The target is a DUF4252 domain-containing protein from Flavobacteriales.

Target sequence: MKNKKLLILLISILSALCVQGQENKTLVIGQFDKPDERYAIEVAITDIFARNGIPSVPSLNVIKQGADPSILAVDSIQAKLKQAGINRIAIVNVRGYDRKFKLSDKETSLKETLGRTSIYHIYREEATSVSFEFIFYKENKMTFRDILKCSNVSDRDSVIKRIRKKLPKRMAKKWS

Starting minibinder: SEELARQALPVARELYRAMAEDGYGGDPILFELLGQAIDALQRILDNPDDPEIRRRNLQVVENFIAYAQQ

Predicted structure:
């Protein structure tokens, strides 16, 4: 039956399409011990990602402040994230202030990166620049790392403004 | 991906036409869902840079698959 053969072929192609087209959301994790800073960064970054074609979820929707984020590296939790359409993790932290920072070629496990303690804030009094590090993981493996330097800053709000201005351009040029 | 949607669309349209000529193959629900899947594939191809359009229309395609496989 020609129609039956066409249906089987169509289902095969469509099934492959649906597997490839699974929602590929990025979980955004701000490594900040202050809740207001984590919120400010995660909201800003997820908004920027969404506007630039990367569907994303702030980790505050998944892991409450004060909870141990290293649980995200556990295989059963990774499977649950994948079921929810989340197949990538972006970790965002402050690398430092008023210096140039170089990217490392060193691969670090997701668990190790999530276990780092951050004492940096979005802004530090008298700083004129803040550098943010972005580290991406798929299935517990580091896939990408970048540093965004935000210059001409004078407070937290100006840092957030600078991220909103610079990050889309960097994403277009380097993150593709 | 765009490539798989491009491959699927002519097969889907040929099946749709053949079913229309053959009394919907005796399954008017399958015929209607196939029509919805064809429209969804076209929307995906017409909007390659819109992930929300892709997500919503892939759900339409999944509904067709689920019905066809029961």
């Amino acid at each position: 039956m020609k129609n039956k053969k066409l249906l089987i072929l169509l289902i095969s192609i469509l099934s492959a399409l649906c597997v490839q087209g699974q929602e590929n959301k990025t979980l955004v994790i701000g490594q900040f011990d202050k809740p207001d800073e984590r919120y400010a960064i995660e909201v800003a970054i997820t908004d920027i990602f969404a506007r630039n074609g990367i569907p994303s979820v702030p980790s505050l929707n998944v892991i409450k402040q004060g909870a141990d984020p290293s649980i995200l590296a556990v295989d059963s939790i990774q499977a649950k994230l994948k079921q929810a359409g989340i197949n990538r993790i972006a970790i965002v932290n402050v690398r430092g202030y008023d210096r140039k920072f170089k990217l490392s070629d060193k691969e670090t496990s997701l668990k190790e990166t999530l276990g780092r303690t951050s004492i940096y804030h979005i802004y530090r009094e008298e700083a004129t620049s803040v550098s943010f590090e972005f580290i991406f993981y798929k299935e517990n493996k580091m896939t990408f790392r970048d540093i965004l330097k935000c210059s001409n800053v004078s407070d937290r709000d100006s840092v957030i403004k600078r991220i909103r201005k610079k990050l889309p351009k960097r994403m277009a040029k380097k993150w593709s | 991906s765009e490539e798989l949607a491009r491959q699927a669309l002519p097969v889907a349209r040929e099946l749709y036409r053949a079913m229309a000529e053959d009394g919907y193959g005796g399954d008017p629900i399958l015929f209607e869902l196939l029509g919805q899947a064809i429209d969804a594939l076209q929307r995906i191809l017409d909007n390659p840079d819109d992930p929300e359009i892709r997500r919503r229309n892939l759900q339409v395609v999944e509904n067709f698959i689920a019905y066809a496989q029961q």

Every structure here is a computed model of the binder with its target, and every outcome is a prediction rather than a measurement.

Problem: Binder E62, in helix 3, rests against target C18. What does E62I do?

Solution: Predicted binding is about the same, so the starting design stays. Isoleucine also lies against C18, which suggests that this contact does not depend on charge.

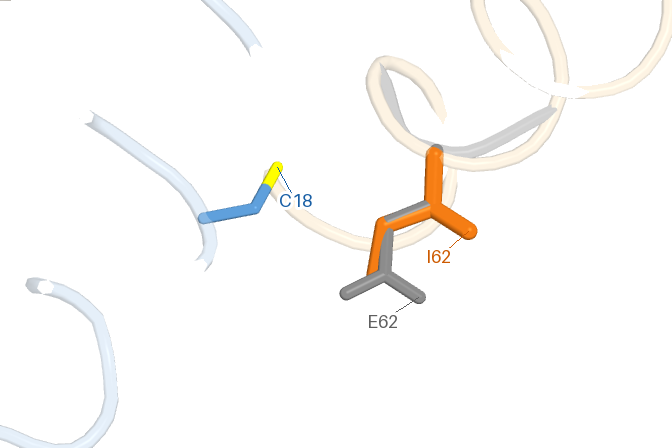
E62I beside target C18, with the old side chain in gray, the new one in orange and the target's residues in blue. These views use one predicted model apiece and draw its polar contacts as dashes; the text follows the consensus of the predictions, so the two can differ.

Problem: Binder L33, in helix 2, has no consistent contact with the target. How does L33M compare?

Solution: It is predicted to bind much more tightly and becomes the best design so far. M33 reaches target V43, probably because methionine is longer and more flexible than leucine. Binder E32 and D39 also form salt bridges with target R164 and R51, respectively, so the benefit may extend beyond one hydrophobic contact.

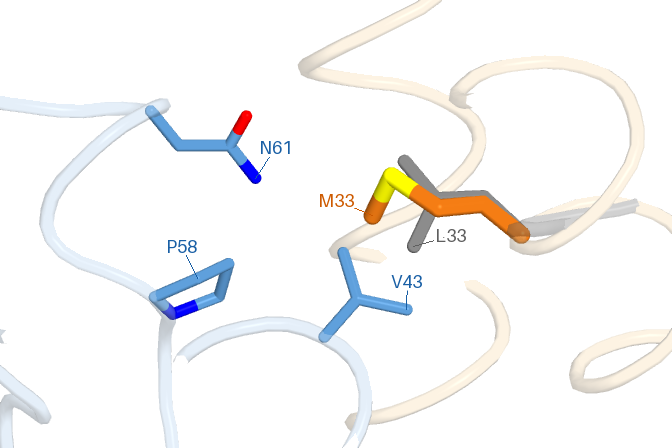
L33M with target V43, P58 and N61.

Problem: Binder R56, in helix 3, lies against target A50 and G53 and hydrogen-bonds to the A50 backbone. What happens with R56K?

Solution: The candidate is expected to be a far weaker binder. K56 finds no lasting contact, the binder shifts, and helix 2 loses contacts with target Y39, V43 and R164. Lysine keeps the charge, so arginine's reach and its flat, hydrogen-bonding tip are probably what matter.

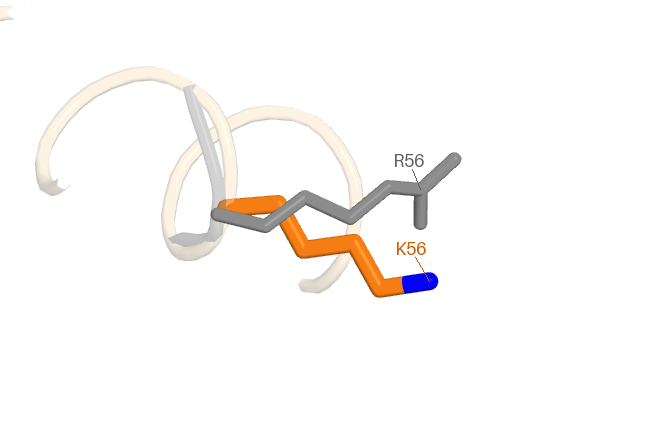
Close-up of the binder mutation R56K.

Problem: Binder Q59, also in helix 3, hydrogen-bonds to target K25 and touches P55. What is the effect of Q59R?

Solution: The mutation is computed to be highly unfavorable. R59 fails to settle on the target, and the binder again moves, giving up contacts with target Y39 and V43. A longer, positive side chain is plausibly a poor neighbor for K25, to which glutamine can offer a hydrogen-bond acceptor.

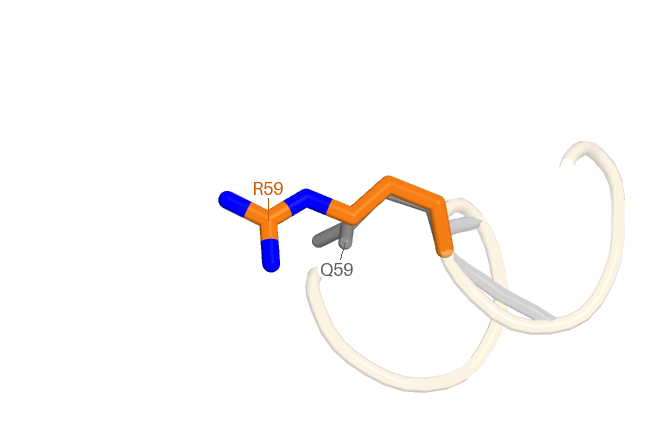
Close-up of the binder mutation Q59R.

Problem: Binder Q36 hydrogen-bonds to the backbone of target V43 and leans on D47. In helix 3, F64 covers target L10 and L14, and Q69 meets target I11. How do Q36L, F64M and Q69R fare together?

Solution: This candidate is far superior by the score and is now the best design so far. L36 stays against D47 without the hydrogen bond, while M64 and R69 only graze the target. Binder R56 gains packing and a hydrogen bond to the backbone of target R51, though the salt bridges from binder E32 and D39 disappear. These contacts do not clearly explain the gain, and no single mutation can take the credit.

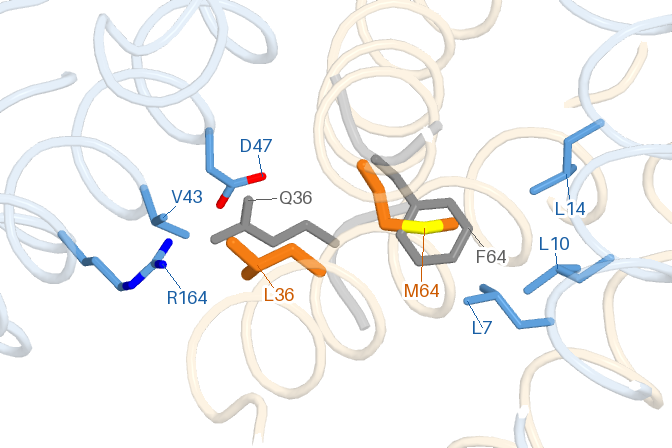
Q36L and F64M with target L7, L10, L14, V43, D47 and R164.

Problem: In helix 1, binder V11 sits on target L9 and L10, and A18 brushes target N3. Binder L36 contacts target D47. What comes of V11A, A18R and L36I?

Solution: Predicted binding is much weaker. R18 reaches target N3 and L6, and I36 adds target V43, but A11 makes only faint contact and binder R56 lets go of target R51. Shrinking valine may leave the leucine patch poorly covered, although its share of the loss is unknown.

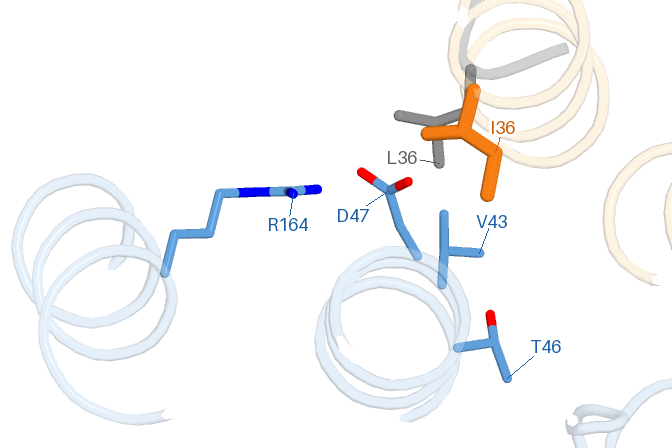
L36I with target V43, T46, D47 and R164.

Problem: Binder A5 skims target L17, E14 lies on target L6, and L41 meets target L14. What follows from A5D, E14Q and L41P?

Solution: The combination is far inferior by the score, and its placement on the target is too uncertain to read contacts from. Proline could disrupt helix 2, and aspartate puts a charge near a leucine, so either might contribute.

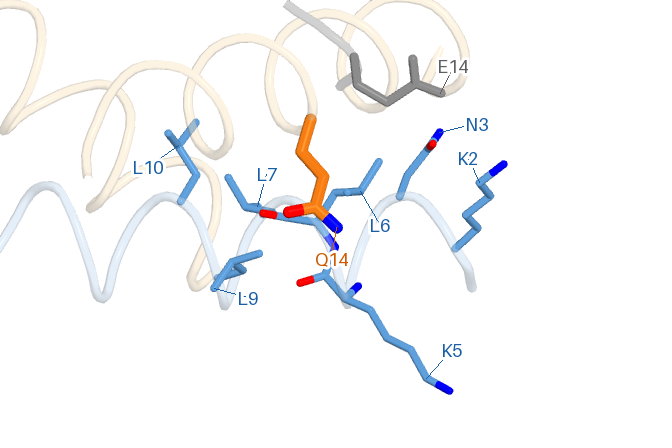
E14Q with nearby target residues, including L6, L9 and L10.

Problem: Binder L15, in helix 1, nestles against target N3, L6 and L7. How does L15I fare?

Solution: The prediction hardly changes, and L15 is kept. I15 holds on to target L6 and L7 and trades N3 for L10. This hydrophobic patch seems to accept either branching pattern.

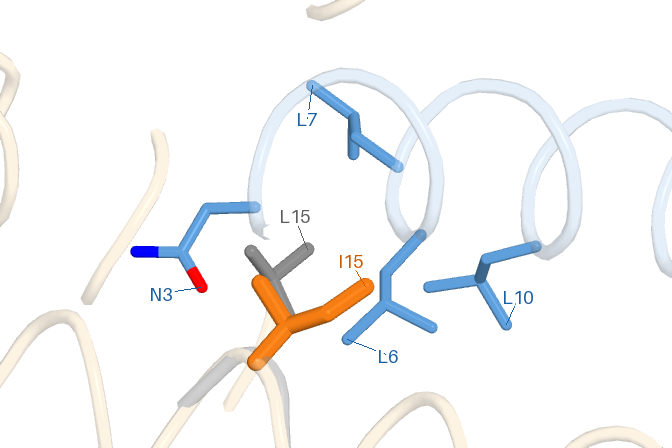
L15I with target N3, L6, L7 and L10.

Problem: Binder L41, in helix 2, presses on target L14. What does L41I change?

Solution: The two are about level by the score, so L41 stays. Isoleucine makes only light contact with L14, suggesting that close packing here is not essential when the side chain remains similar in size and chemistry.

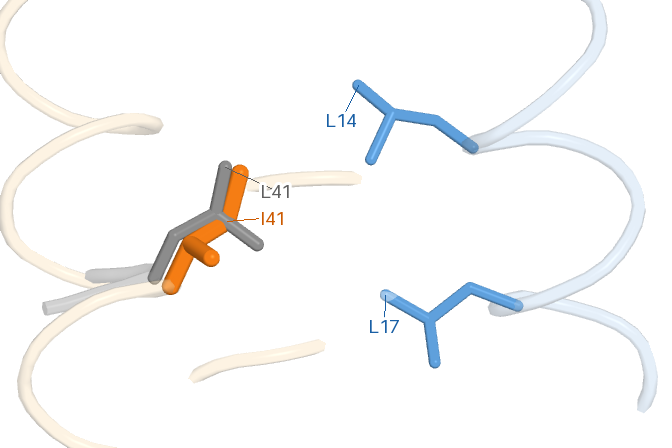
L41I with target L14 and L17.

Problem: Binder A5 is just within reach of target L17. In helix 3, V61 contacts target L14 and C18, and Y67 rests on target L60. What about A5V, V61W and Y67T?

Solution: This candidate is predicted to bind far more weakly, with no reliable placement. Tryptophan may crowd a space that suits valine, and threonine may fall short of L60, but the effects cannot be separated.

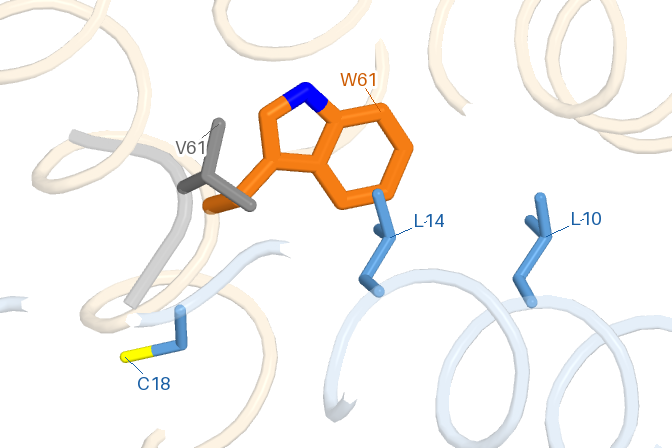
V61W with target L10, L14 and C18.

Problem: Binder A18 grazes target N3, and L58 lies against target L17. Binder N63 touches target P58 and hydrogen-bonds to the backbone of target S56. How do A18I, L58F and N63G perform?

Solution: Together they are computed to be strongly unfavorable, and the modeled complex is uncertain. Glycine removes the side chain that bonds to S56 and tends to loosen a helix. The added bulk at the other two positions could also matter.

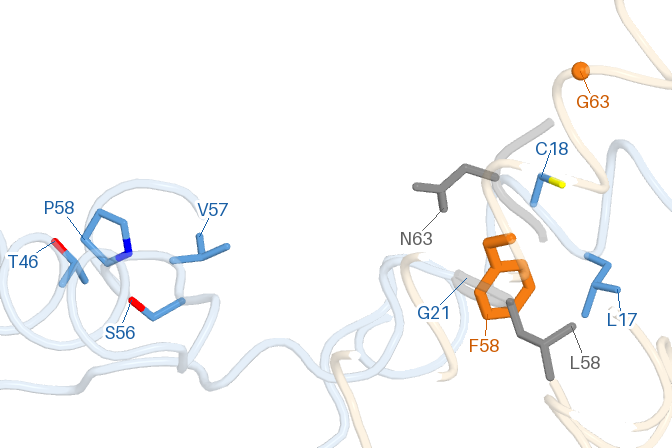
L58F and N63G with nearby target residues, including L17, C18, S56 and P58.

Problem: Binder M19 lightly touches target N3, R55 packs and hydrogen-bonds with target Q22, and R69 brushes target I11 and S15. What results from M19Y, R55S and R69Q?

Solution: A weaker binder is expected. Q69 regains its packing on I11 and Y19 stays peripheral, while S55 scarcely reaches Q22. Losing the Q22 hydrogen bonds is a plausible cost, though it is not tested alone.

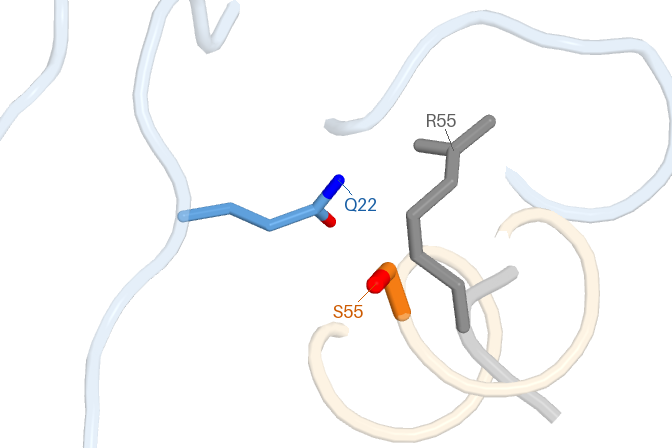
R55S beside target Q22.

Problem: Binder A12 sits against target L10, L30 against target L7, and Y67 against target L60. What do A12L, L30M and Y67D do?

Solution: Predicted binding falls sharply, and no dependable arrangement of the two proteins emerges. Leucine may be too large at position 12, and aspartate is a poor chemical match for L60.

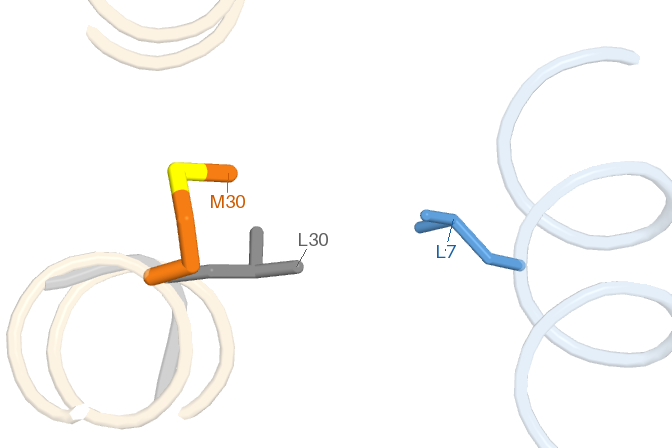
L30M beside target L7.

Problem: Binder L15 contacts target N3, L6 and L7, I29 rests on target Y39, and Q59 now lies against target A50 and P55. How does a candidate with L15R, I29E and Q59R compare?

Solution: It is far inferior by the score and cannot be placed with confidence. Two hydrophobic contact residues become charged, which probably makes them costly to bury. Q59R has also already been unfavorable alone, in an earlier design.

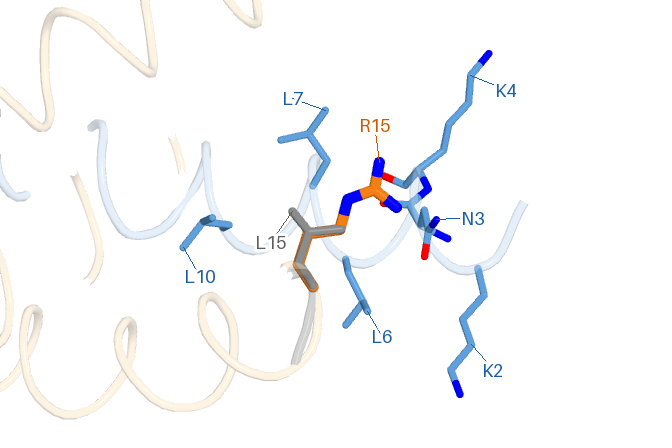
L15R with nearby target residues, including N3, L6, L7 and L10.

Problem: Binder L34 just touches target L10, R55 hydrogen-bonds to target Q22, and R69 skims target I11 and S15. What is the effect of L34I, R55G and R69K?

Solution: The candidate is expected to be a much weaker binder. K69 behaves like the arginine, but I34 has no consistent contact and G55 hardly meets Q22. Binder Q59 also leaves target A50 and P55. As with R55S, losing the arginine accompanies a setback, perhaps because it helps hold helix 3 in place.

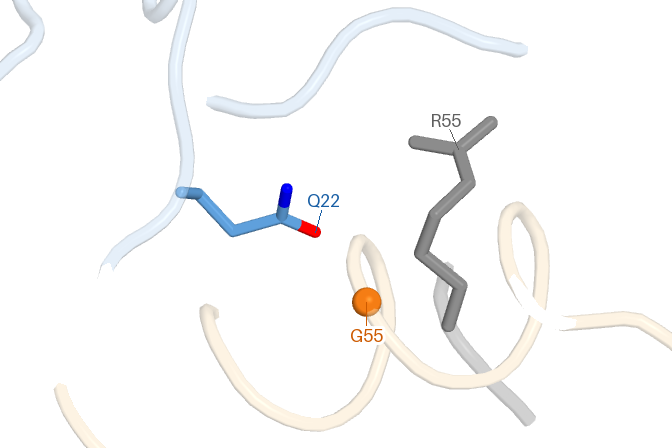
R55G beside target Q22.

Problem: Binder A12, in helix 1, faces target L10. What does A12L do by itself?

Solution: It is predicted to bind far more weakly. L12 meets target L14 instead, binder A8 loses target I13 and L14, and binder V11 loses target L9. A new salt bridge between binder D27 and target K4 does not compensate. Alanine probably lets the helices sit close together, and this mutation could account for much of the earlier loss with L30M and Y67D.

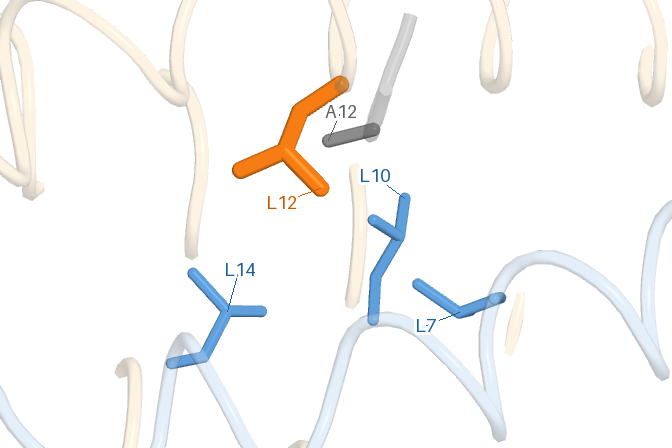
A12L with target L7, L10 and L14.

Problem: Binder A18 and L34 lightly touch target N3 and L10, respectively, and L41 lies on target L14. What happens with A18G, L34Y and L41R?

Solution: The set is computed to be very unfavorable. Y34 remains a glancing contact, G18 and R41 make no stable ones, and the binder shifts, loosening helix 1 from target L9, L14 and A16. A charge facing L14 is one likely cause, though the glycine and tyrosine could also disturb the fold.

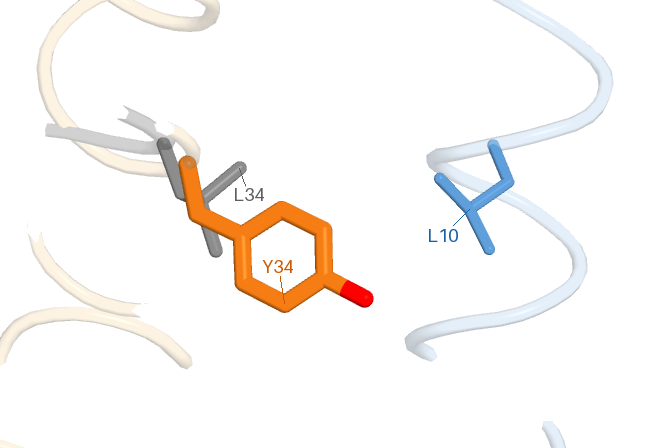
L34Y beside target L10.

The best design overall carries L33M, Q36L, F64M and Q69R. It is predicted to bind much more tightly than the starting design, with a confidently modeled interface.

Final minibinder: SEELARQALPVARELYRAMAEDGYGGDPILFEMLGLAIDALQRILDNPDDPEIRRRNLQVVENMIAYARQ

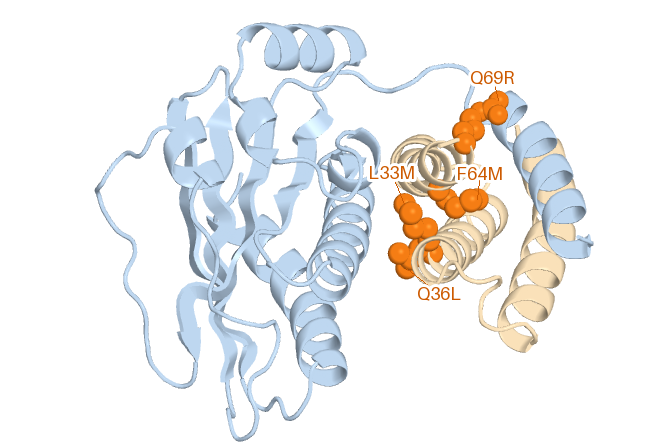
The final complex, with the target in pale blue, the binder in pale orange and the side chains that differ from the start as orange spheres.

The predictions favor a binder that covers the target's hydrophobic helix, from L6 to C18, with nonpolar side chains. Binder L4, A8, V11, A12, L15, L30, L41, L58, V61 and I65 supply much of that surface. Position 12 does best as a small residue, while 15 and 41 accept leucine or isoleucine.

A second surface, around target Y39, V43 and D47, is met by binder I29, M33 and L36. Methionine at 33 is the one improvement shown in isolation, whereas L36, M64 and R69 are supported only as a group.

On helix 3, the predictions favor arginine over lysine at 56, beside target A50 and R51, and glutamine over arginine at 59. Evidence from combined mutations also supports keeping R55 for target Q22, N63 for the target S56 backbone and Y67 for target L60.

The clearest things to avoid are extra bulk at 12 and those swaps at 56 and 59. Charges facing the hydrophobic patches, and proline or glycine within the binder's helices, also accompany large predicted losses, though only alongside other mutations.